# Reshaping a minibinder for 4a-hydroxytetrahydrobiopterin dehydratase

The target is 4a-hydroxytetrahydrobiopterin dehydratase from Metschnikowia.

Target sequence: MKINVPLVANAAKAMRPELEVLSKSALQAELATINNVLPKPYWTVSETSEMAQLKASYTLKNYLKTWEFLNDVAASSYKLKHHPTITTTYNKVDIALTTHDVGNKVTYMDTKLATAIQNVYASKYAQTAPSYAVHTPRFTMNRAFKIIDELTKRD

Starting minibinder: MKMYYDEEEVTILLSENRKKRLLRSLRRFGFPVKSIVPTIGKDGKPRFFVTMSFRTFERFLERLEQ

The predicted pose of the binder on its target:
């Protein structure tokens, strides 16, 4: 009988469970969570015959805030060891996420990074109130809500 | 029901029935929407993000108050 020398436990995160390709239902649940952070659907799925991606577009207040946001995205990317495609023009940032290692499909690595980005946007950048004109005499947010609530509620 | 504004757009998160009523009213008065995006609420029921430009939304509210 051979005597086995114990191997050092493989530090395998080899299966990296975040590399699991998301089913359609799991992806929709993840998107619902991400997009409910602010009630606006920043994140969508884009599919072609060649790949699937998560995509979002952000508008920042100005150029300085745009680069502060980009630095926060970079920090999230570094922490999670997952890298987005980023396109920026003035105060606009477009982000695309896919997992190349699994044939350019959407995995939990993509939704984890999307969640981190959405949270940082919501906490630090997204409090742009409607312009002062929106808060002046015609409609407040509260009045607009009441009008739409009354229009759409069941009698 | 939840609403979010910025300078460009208004997004309204609605149940399916509220979405139907909103869209019927918008269609009757001829106001366009930018998008309708389905989602799942915390209760597992269908919900929808309805997005329109801020200008469209203001004109719609003005029309509703006539």
């Amino acid at each position: 009988m051979k005597i086995n020398v114990p191997l050092v436990a493989n530090a395998a995160k080899a299966m990296r469970p975040e590399l699991e390709v998301l089913s359609k239902s799991a992806l929709q649940a993840e998107l619902a969570t991400i997009n409910n952070v602010l009630p606006k659907p920043y994140w969508t799925v884009s599919e072609t015959s060649e790949m699937a991606q998560l995509k979002a577009s952000y508008t920042l207040k100005n150029y300085l805030k745009t680069w502060e946001f980009l630095n926060d995205v970079a920090a999230s990317s570094y922490k999670l060891k997952h890298h987005p495609t980023i396109t920026t023009t003035y105060n606009k940032v477009d982000i695309a996420l896919t997992t190349h290692d699994v044939g350019n499909k959407v995995t939990y690595m993509d939704t984890k990074l999307a969640t981190a980005i959405q949270n940082v946007y919501a906490s630090k950048y997204a409090q742009t109130a409607p312009s002062y004109a929106v808060h002046t005499p015609r409609f407040t947010m509260n009045r607009a809500f009441k009008i739409i609530d009354e229009l759409t509620k069941r009698d | 029901m939840k609403m979010y504004y910025d300078e460009e757009e208004v997004t309204i998160l609605l149940s399916e029935n509220r979405k139907k009523r909103l869209l019927r009213s918008l269609r009757r008065f001829g106001f366009p929407v930018k998008s309708i995006v389905p989602t799942i609420g915390k209760d597992g029921k269908p919900r929808f993000f309805v997005t329109m430009s801020f200008r469209t939304f203001e004109r719609f509210l003005e029309r509703l108050e006539q």

All structures and outcomes here are predictions from a model, and none has been measured.

## Design 1

Changing the binder by M3→I/E8→D gives a poorer predicted binder than the starting sequence, our baseline. In the binder's first strand, M3 rests against target A144 and F145, whereas the shorter, branched isoleucine reaches only F145. Shortening the loop residue E8 to aspartate removes its salt bridge to target K92. Nearby contacts with target P39 and K40 also disappear. Either change could be responsible, and neither is kept.

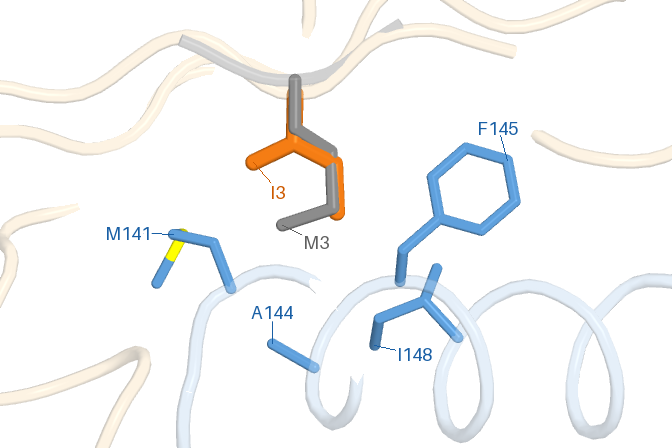
M3→I near target A144 and F145, with the old binder laid onto the new pose, the old side chain gray, the new one orange and target residues blue. The close-ups each come from a single predicted structure, whose polar contacts are dashed; the text follows the consensus of the predictions, so the two can differ.

## Design 2

M1→Y/F57→H is much less likely to bind, by the model. In the baseline, binder M1 lies against target F145, I148 and D149, while F57, on the binder's second helix, covers target A144 and I148. The variant cannot be placed reliably, so its contacts are unknown. This largely nonpolar target helix may disfavor a polar histidine, a rigid tyrosine, or both.

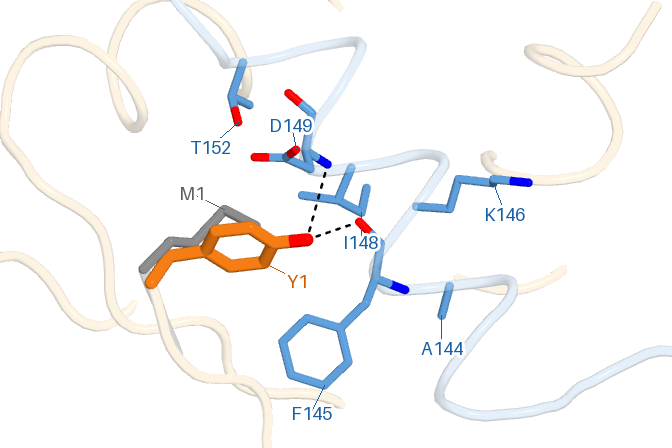
M1→Y beside target F145, I148 and D149.

## Design 3

K45→G/F49→H underperforms the baseline in silico. Both changes sit in the binder's fourth strand, where position 45 has no lasting target contact in either form. Binder F49 spreads across target N35, P39, K40 and P41, but histidine retains only P41. New contacts between binder E58 and target R138 do not compensate. The smaller, more polar ring probably covers this surface less well, although glycine could also loosen the strand.

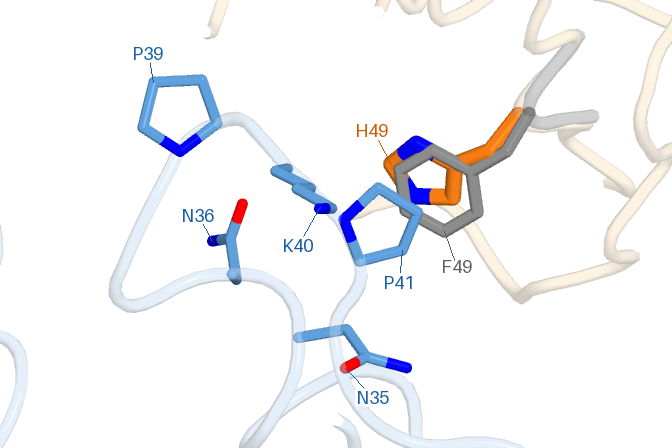
F49→H with target N35, P39, K40 and P41.

## Design 4

Y5→P/E65→G is computed to be strongly unfavorable. Binder Y5 normally touches target P130 and M141, and binder E65, near the chain's end, leans on target F139 and I147 while pairing with R143. No dependable arrangement emerges for the variant. Proline removes a backbone hydrogen-bond donor from the first strand and glycine removes a charged side chain, so either could do harm.

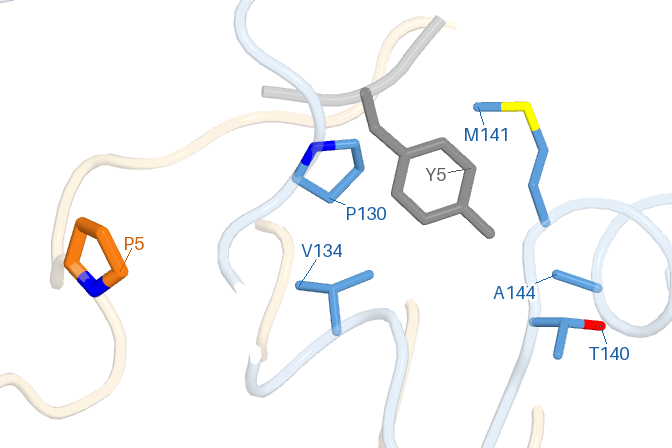
Y5→P near target P130 and M141, with the variant laid onto the earlier design's pose.

## Design 5

With I40→E/L64→R, the design is less likely to bind, by the model. Binder I40, in the third strand, only grazes target A32 and N36, while L64 on the binder's second helix meets target I147 and L151. The variant's position is uncertain. Arginine seems a poor partner for those hydrocarbon side chains, but its effect cannot be separated from the glutamate's.

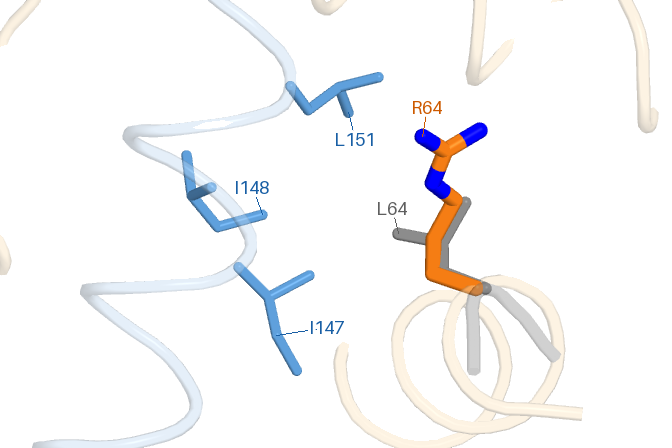
L64→R facing target I147, I148 and L151.

## Design 6

Y4→A alone makes a far poorer predicted binder. From the binder's first strand, Y4 lies against target P39 and K40 and hydrogen-bonds to Y42. With only a methyl group here, the model finds no convincing complex. Because this change stands alone, the loss belongs to position 4, and it suggests that the ring anchors the strand on this target loop.

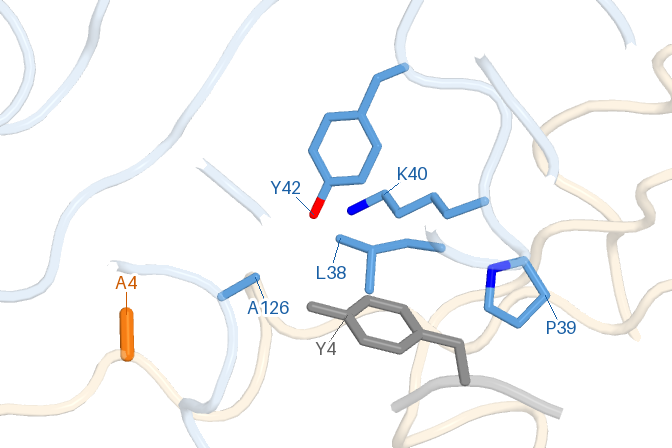
Y4→A near target P39, K40 and Y42, with the variant superimposed on the earlier design's pose.

## Design 7

R21→E/I40→L performs about as well as the baseline in silico. On the binder's first helix, R21 touches target T152 and R154 and hydrogen-bonds to the T152 backbone; glutamate keeps only the packing against T152. Binder L40, meanwhile, gains a backbone hydrogen bond to target N36. The effects may cancel, or both may be small. The starting sequence remains the baseline.

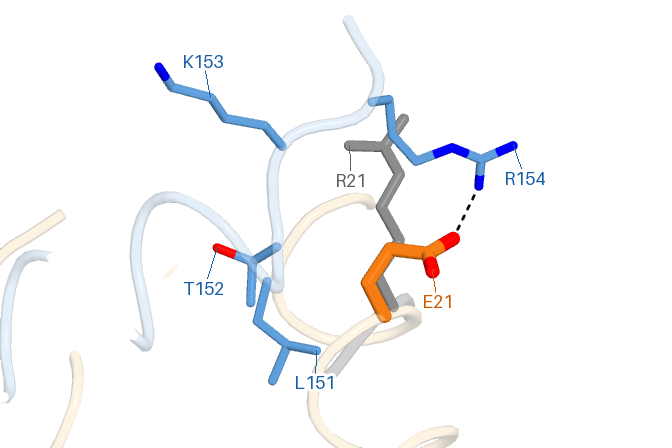
R21→E alongside target T152 and R154.

## Design 8

M3→I/F54→M is computed to be unfavorable. As in design 1, binder I3 holds target F145 but loses A144, and the contacts of binder K2 and D6 with target P39 and K40 vanish. On the binder's second helix, F54 has no stable partner, while methionine reaches target T136. The repeated pattern casts suspicion on isoleucine at position 3, though neither design tests it alone.

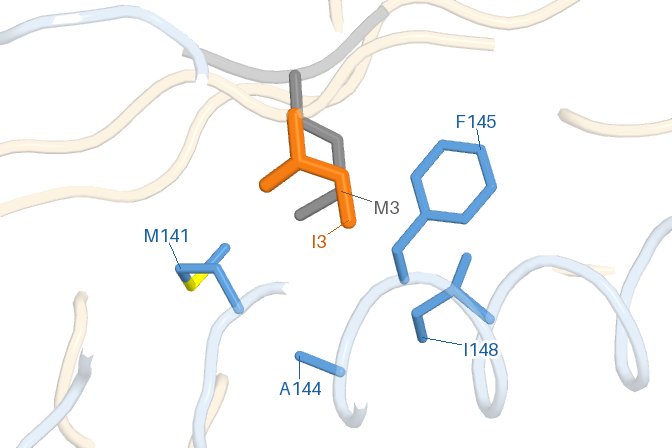
M3→I among target M141, A144, F145 and I148.

## Design 9

E8→D/L61→F outperforms the baseline in silico. On the binder's second helix, L61 touches target F139, A144, I147 and I148. Phenylalanine gives up I148 but extends to target T136, R138 and R143. Binder F54 and F57 now meet target F139 as well, while binder E62 leaves target R138 and F139 to hydrogen-bond with T136.

Binder D8 again lacks the salt bridge to target K92, so the aromatic cluster around target F139 is the likelier source of the gain. Both changes enter the new baseline.

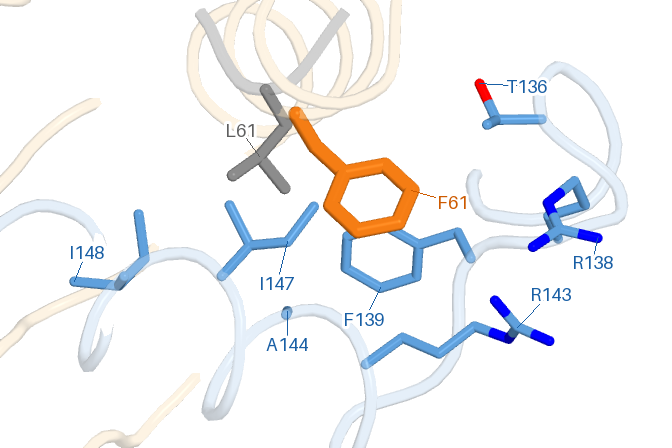
L61→F with target T136, R138, F139, R143, A144 and I147.

## Design 10

Y5→E/F54→W leaves the design much less likely to bind, by the model. In the new baseline, binder Y5 contacts target A129, P130, F139 and M141, and binder F54 contacts target P130, Y132 and F139. The variant has no trustworthy placement. Glutamate may bring an unpaired charge into a nonpolar patch, and tryptophan may crowd it.

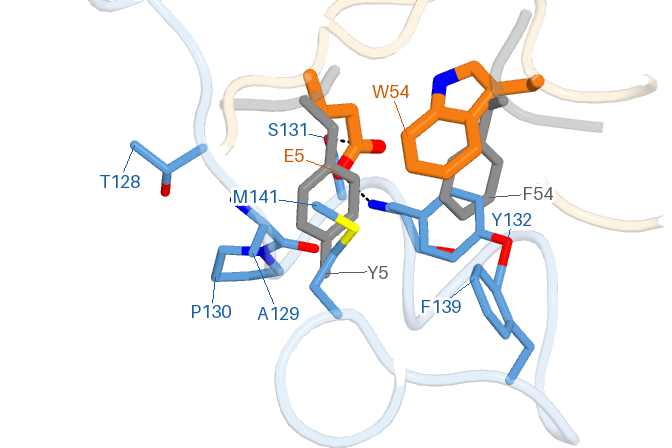
Y5→E/F54→W around target P130, Y132, F139 and M141.

## Design 11

Y5→V yields a better predicted binder. Valine keeps the contacts with target A129, P130 and M141 and lets go of F139. Its neighbors gain: binder D6 hydrogen-bonds to target Y42, binder E7 meets target T59, and binder D8 meets target Y132.

Unlike proline or glutamate, valine is both nonpolar and well suited to a strand, and its small size may let the adjoining loop settle closer. This lone change earns the credit and is carried forward.

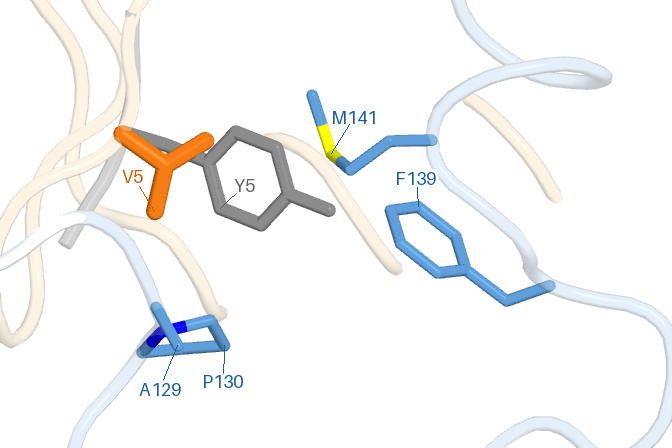
Y5→V next to target A129, P130, F139 and M141.

## Design 12

V37→P/E62→Q underperforms by a wide margin in silico. Binder V37 ordinarily sits against target P41, and binder E62 touches and hydrogen-bonds to target T136. The new complex is too uncertain to read. Glutamine can still form hydrogen bonds, so proline's disruption of the third strand is the more plausible cause, though unproven.

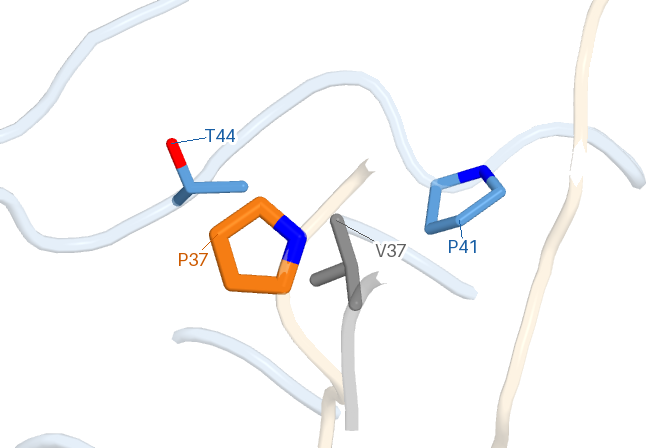
V37→P beside target P41 and T44.

## Design 13

D6→E/F54→R is a much poorer predicted binder. Binder D6 forms a salt bridge with target K40 and a hydrogen bond with Y42, while binder F54 nestles among target P130, Y132, V134 and F139. The model cannot settle on a placement for the variant. A longer acid may misalign the polar contacts, and arginine may be ill suited to the hydrophobic patch.

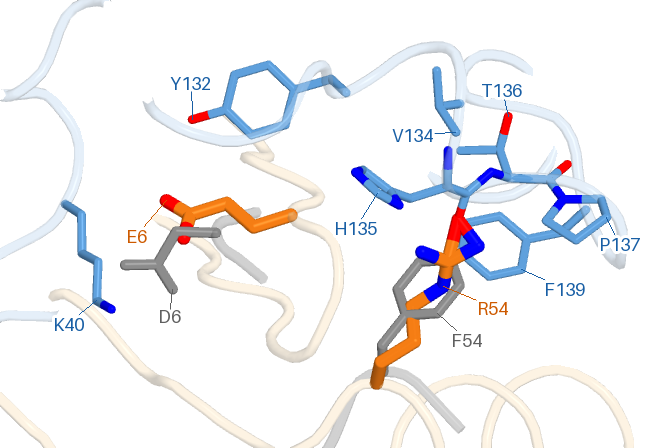
D6→E/F54→R with target K40, Y132, V134 and F139.

## Design 14

The pair F49→Y/F54→L is computed to be unfavorable. Like histidine earlier, tyrosine at binder position 49 keeps target P41 but loses N35, P39 and K40, hinting that polar rings fit poorly here. Binder L54 retains target F139 but trades P130, Y132 and V134 for H135 and P137. Binder D6 also loses its bond to target Y42. Both phenylalanines stay in the baseline.

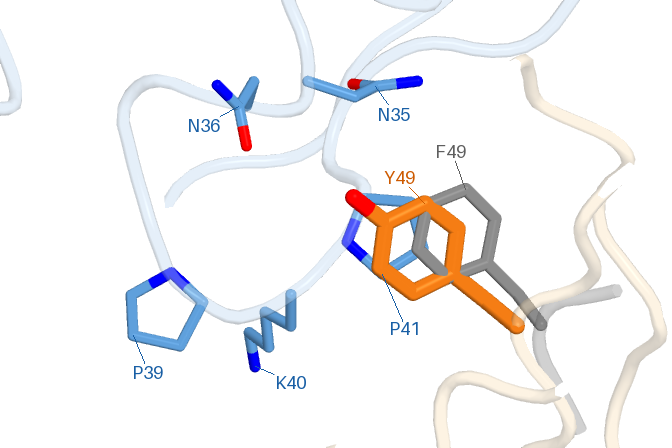
F49→Y near target N35, P39, K40 and P41.

## Design 15

After R55→Y/E58→S, the design is far less likely to bind, by the model. On the binder's second helix, E58 lies along target V134, H135 and T136, hydrogen-bonding to the latter two, whereas serine hardly reaches T136. Binder R55 only brushes target Y132 and H135, and tyrosine finds no steady partner. Binder D8 and F54 also lose contacts with this target loop, which serine may be too short to hold.

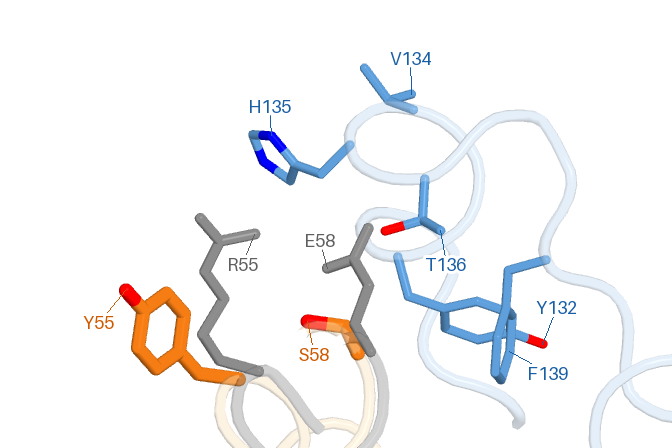
R55→Y/E58→S along target Y132, V134, H135 and T136.

## Design 16

F60→I/E62→M outperforms the baseline in silico, and both changes are kept. Locally, the binder's second helix gives up contacts. Binder F60 covers target I148 and L151, but isoleucine merely skims I148. Binder M62 stays against target T136 without glutamate's hydrogen bond, and binder E58 loses its bonds to the target backbone.

Farther away, binder Y4 gains target T128 and binder D6 gains target Q127. The binder may be seated differently, but the contacts do not clearly explain the gain.

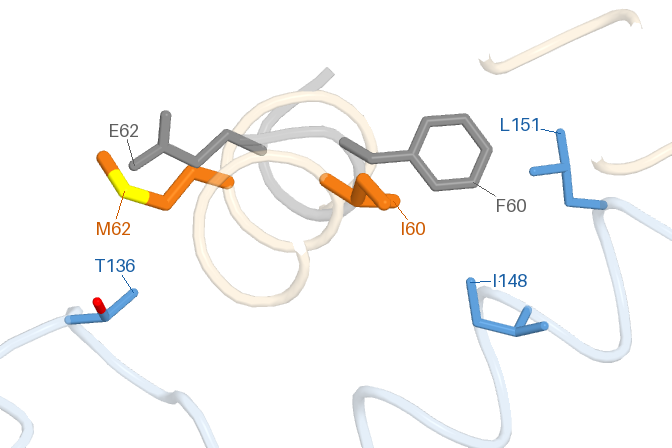
F60→I/E62→M with target T136, I148 and L151.

## Design 17

D6→V/F61→L is computed to be highly unfavorable, and the baseline stands. Binder D6 now hydrogen-bonds to target K40, Y42, Y121 and Q127, whereas valine makes only glancing contact with target K40 and S131. Leucine at binder position 61 regains target I148 but surrenders T136, R138 and R143. The polar network and the broad aromatic contact disappear together, and both losses may matter.

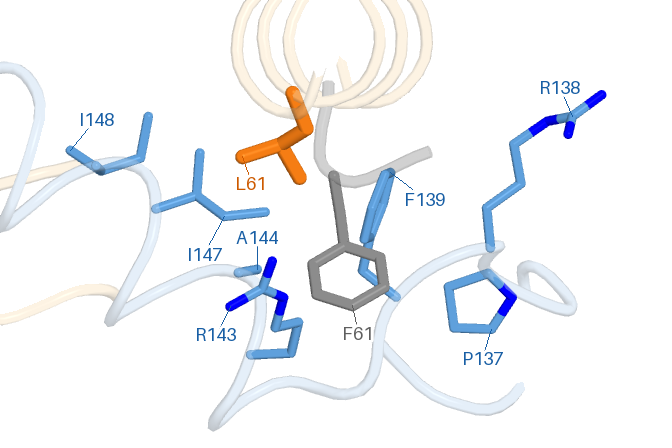
F61→L amid target R138, F139, R143, A144, I147 and I148.

## What the predictions favor

Design 16 is the best overall and a far better predicted binder than the start, with a confidently modelled interface. It carries Y5→V/E8→D/F60→I/L61→F/E62→M.

Final sequence: MKMYVDEDEVTILLSENRKKRLLRSLRRFGFPVKSIVPTIGKDGKPRFFVTMSFRTFERIFMRLEQ

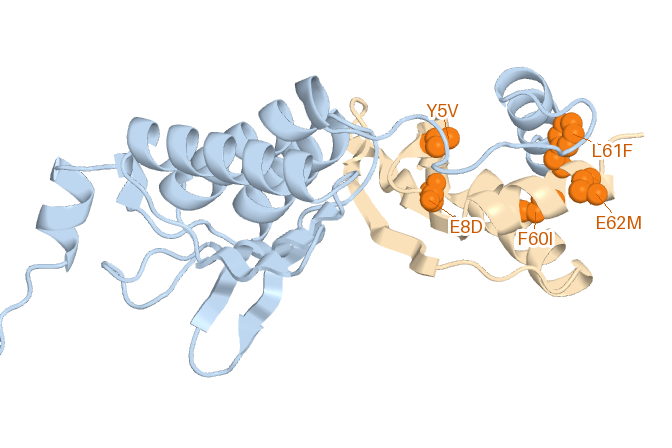
The whole final complex, with the target pale blue, the binder pale orange and side chains that differ from the start as orange spheres.

Around target P39 to Y42, the predictions favor aromatic rings and a short acid: binder Y4, F49 and D6. Against target A129 and M141, they favor a compact, nonpolar valine at binder position 5. Only positions 4 and 5 are tested alone, so the other preferences are inferred from paired changes.

Around target F139 and the following helix, the favored binder surface is hydrophobic, with F54, F57 and F61 flanked by M1, M3 and L64. Binder E58 supplies a long polar side chain for target Y132 and T136, while binder positions 21, 40, 60 and 62 tolerate some variation.

The predictions argue against proline in the binder's strands, charges on its nonpolar contacts, polar rings at position 49, isoleucine at position 3, and trimming Y4 or E58.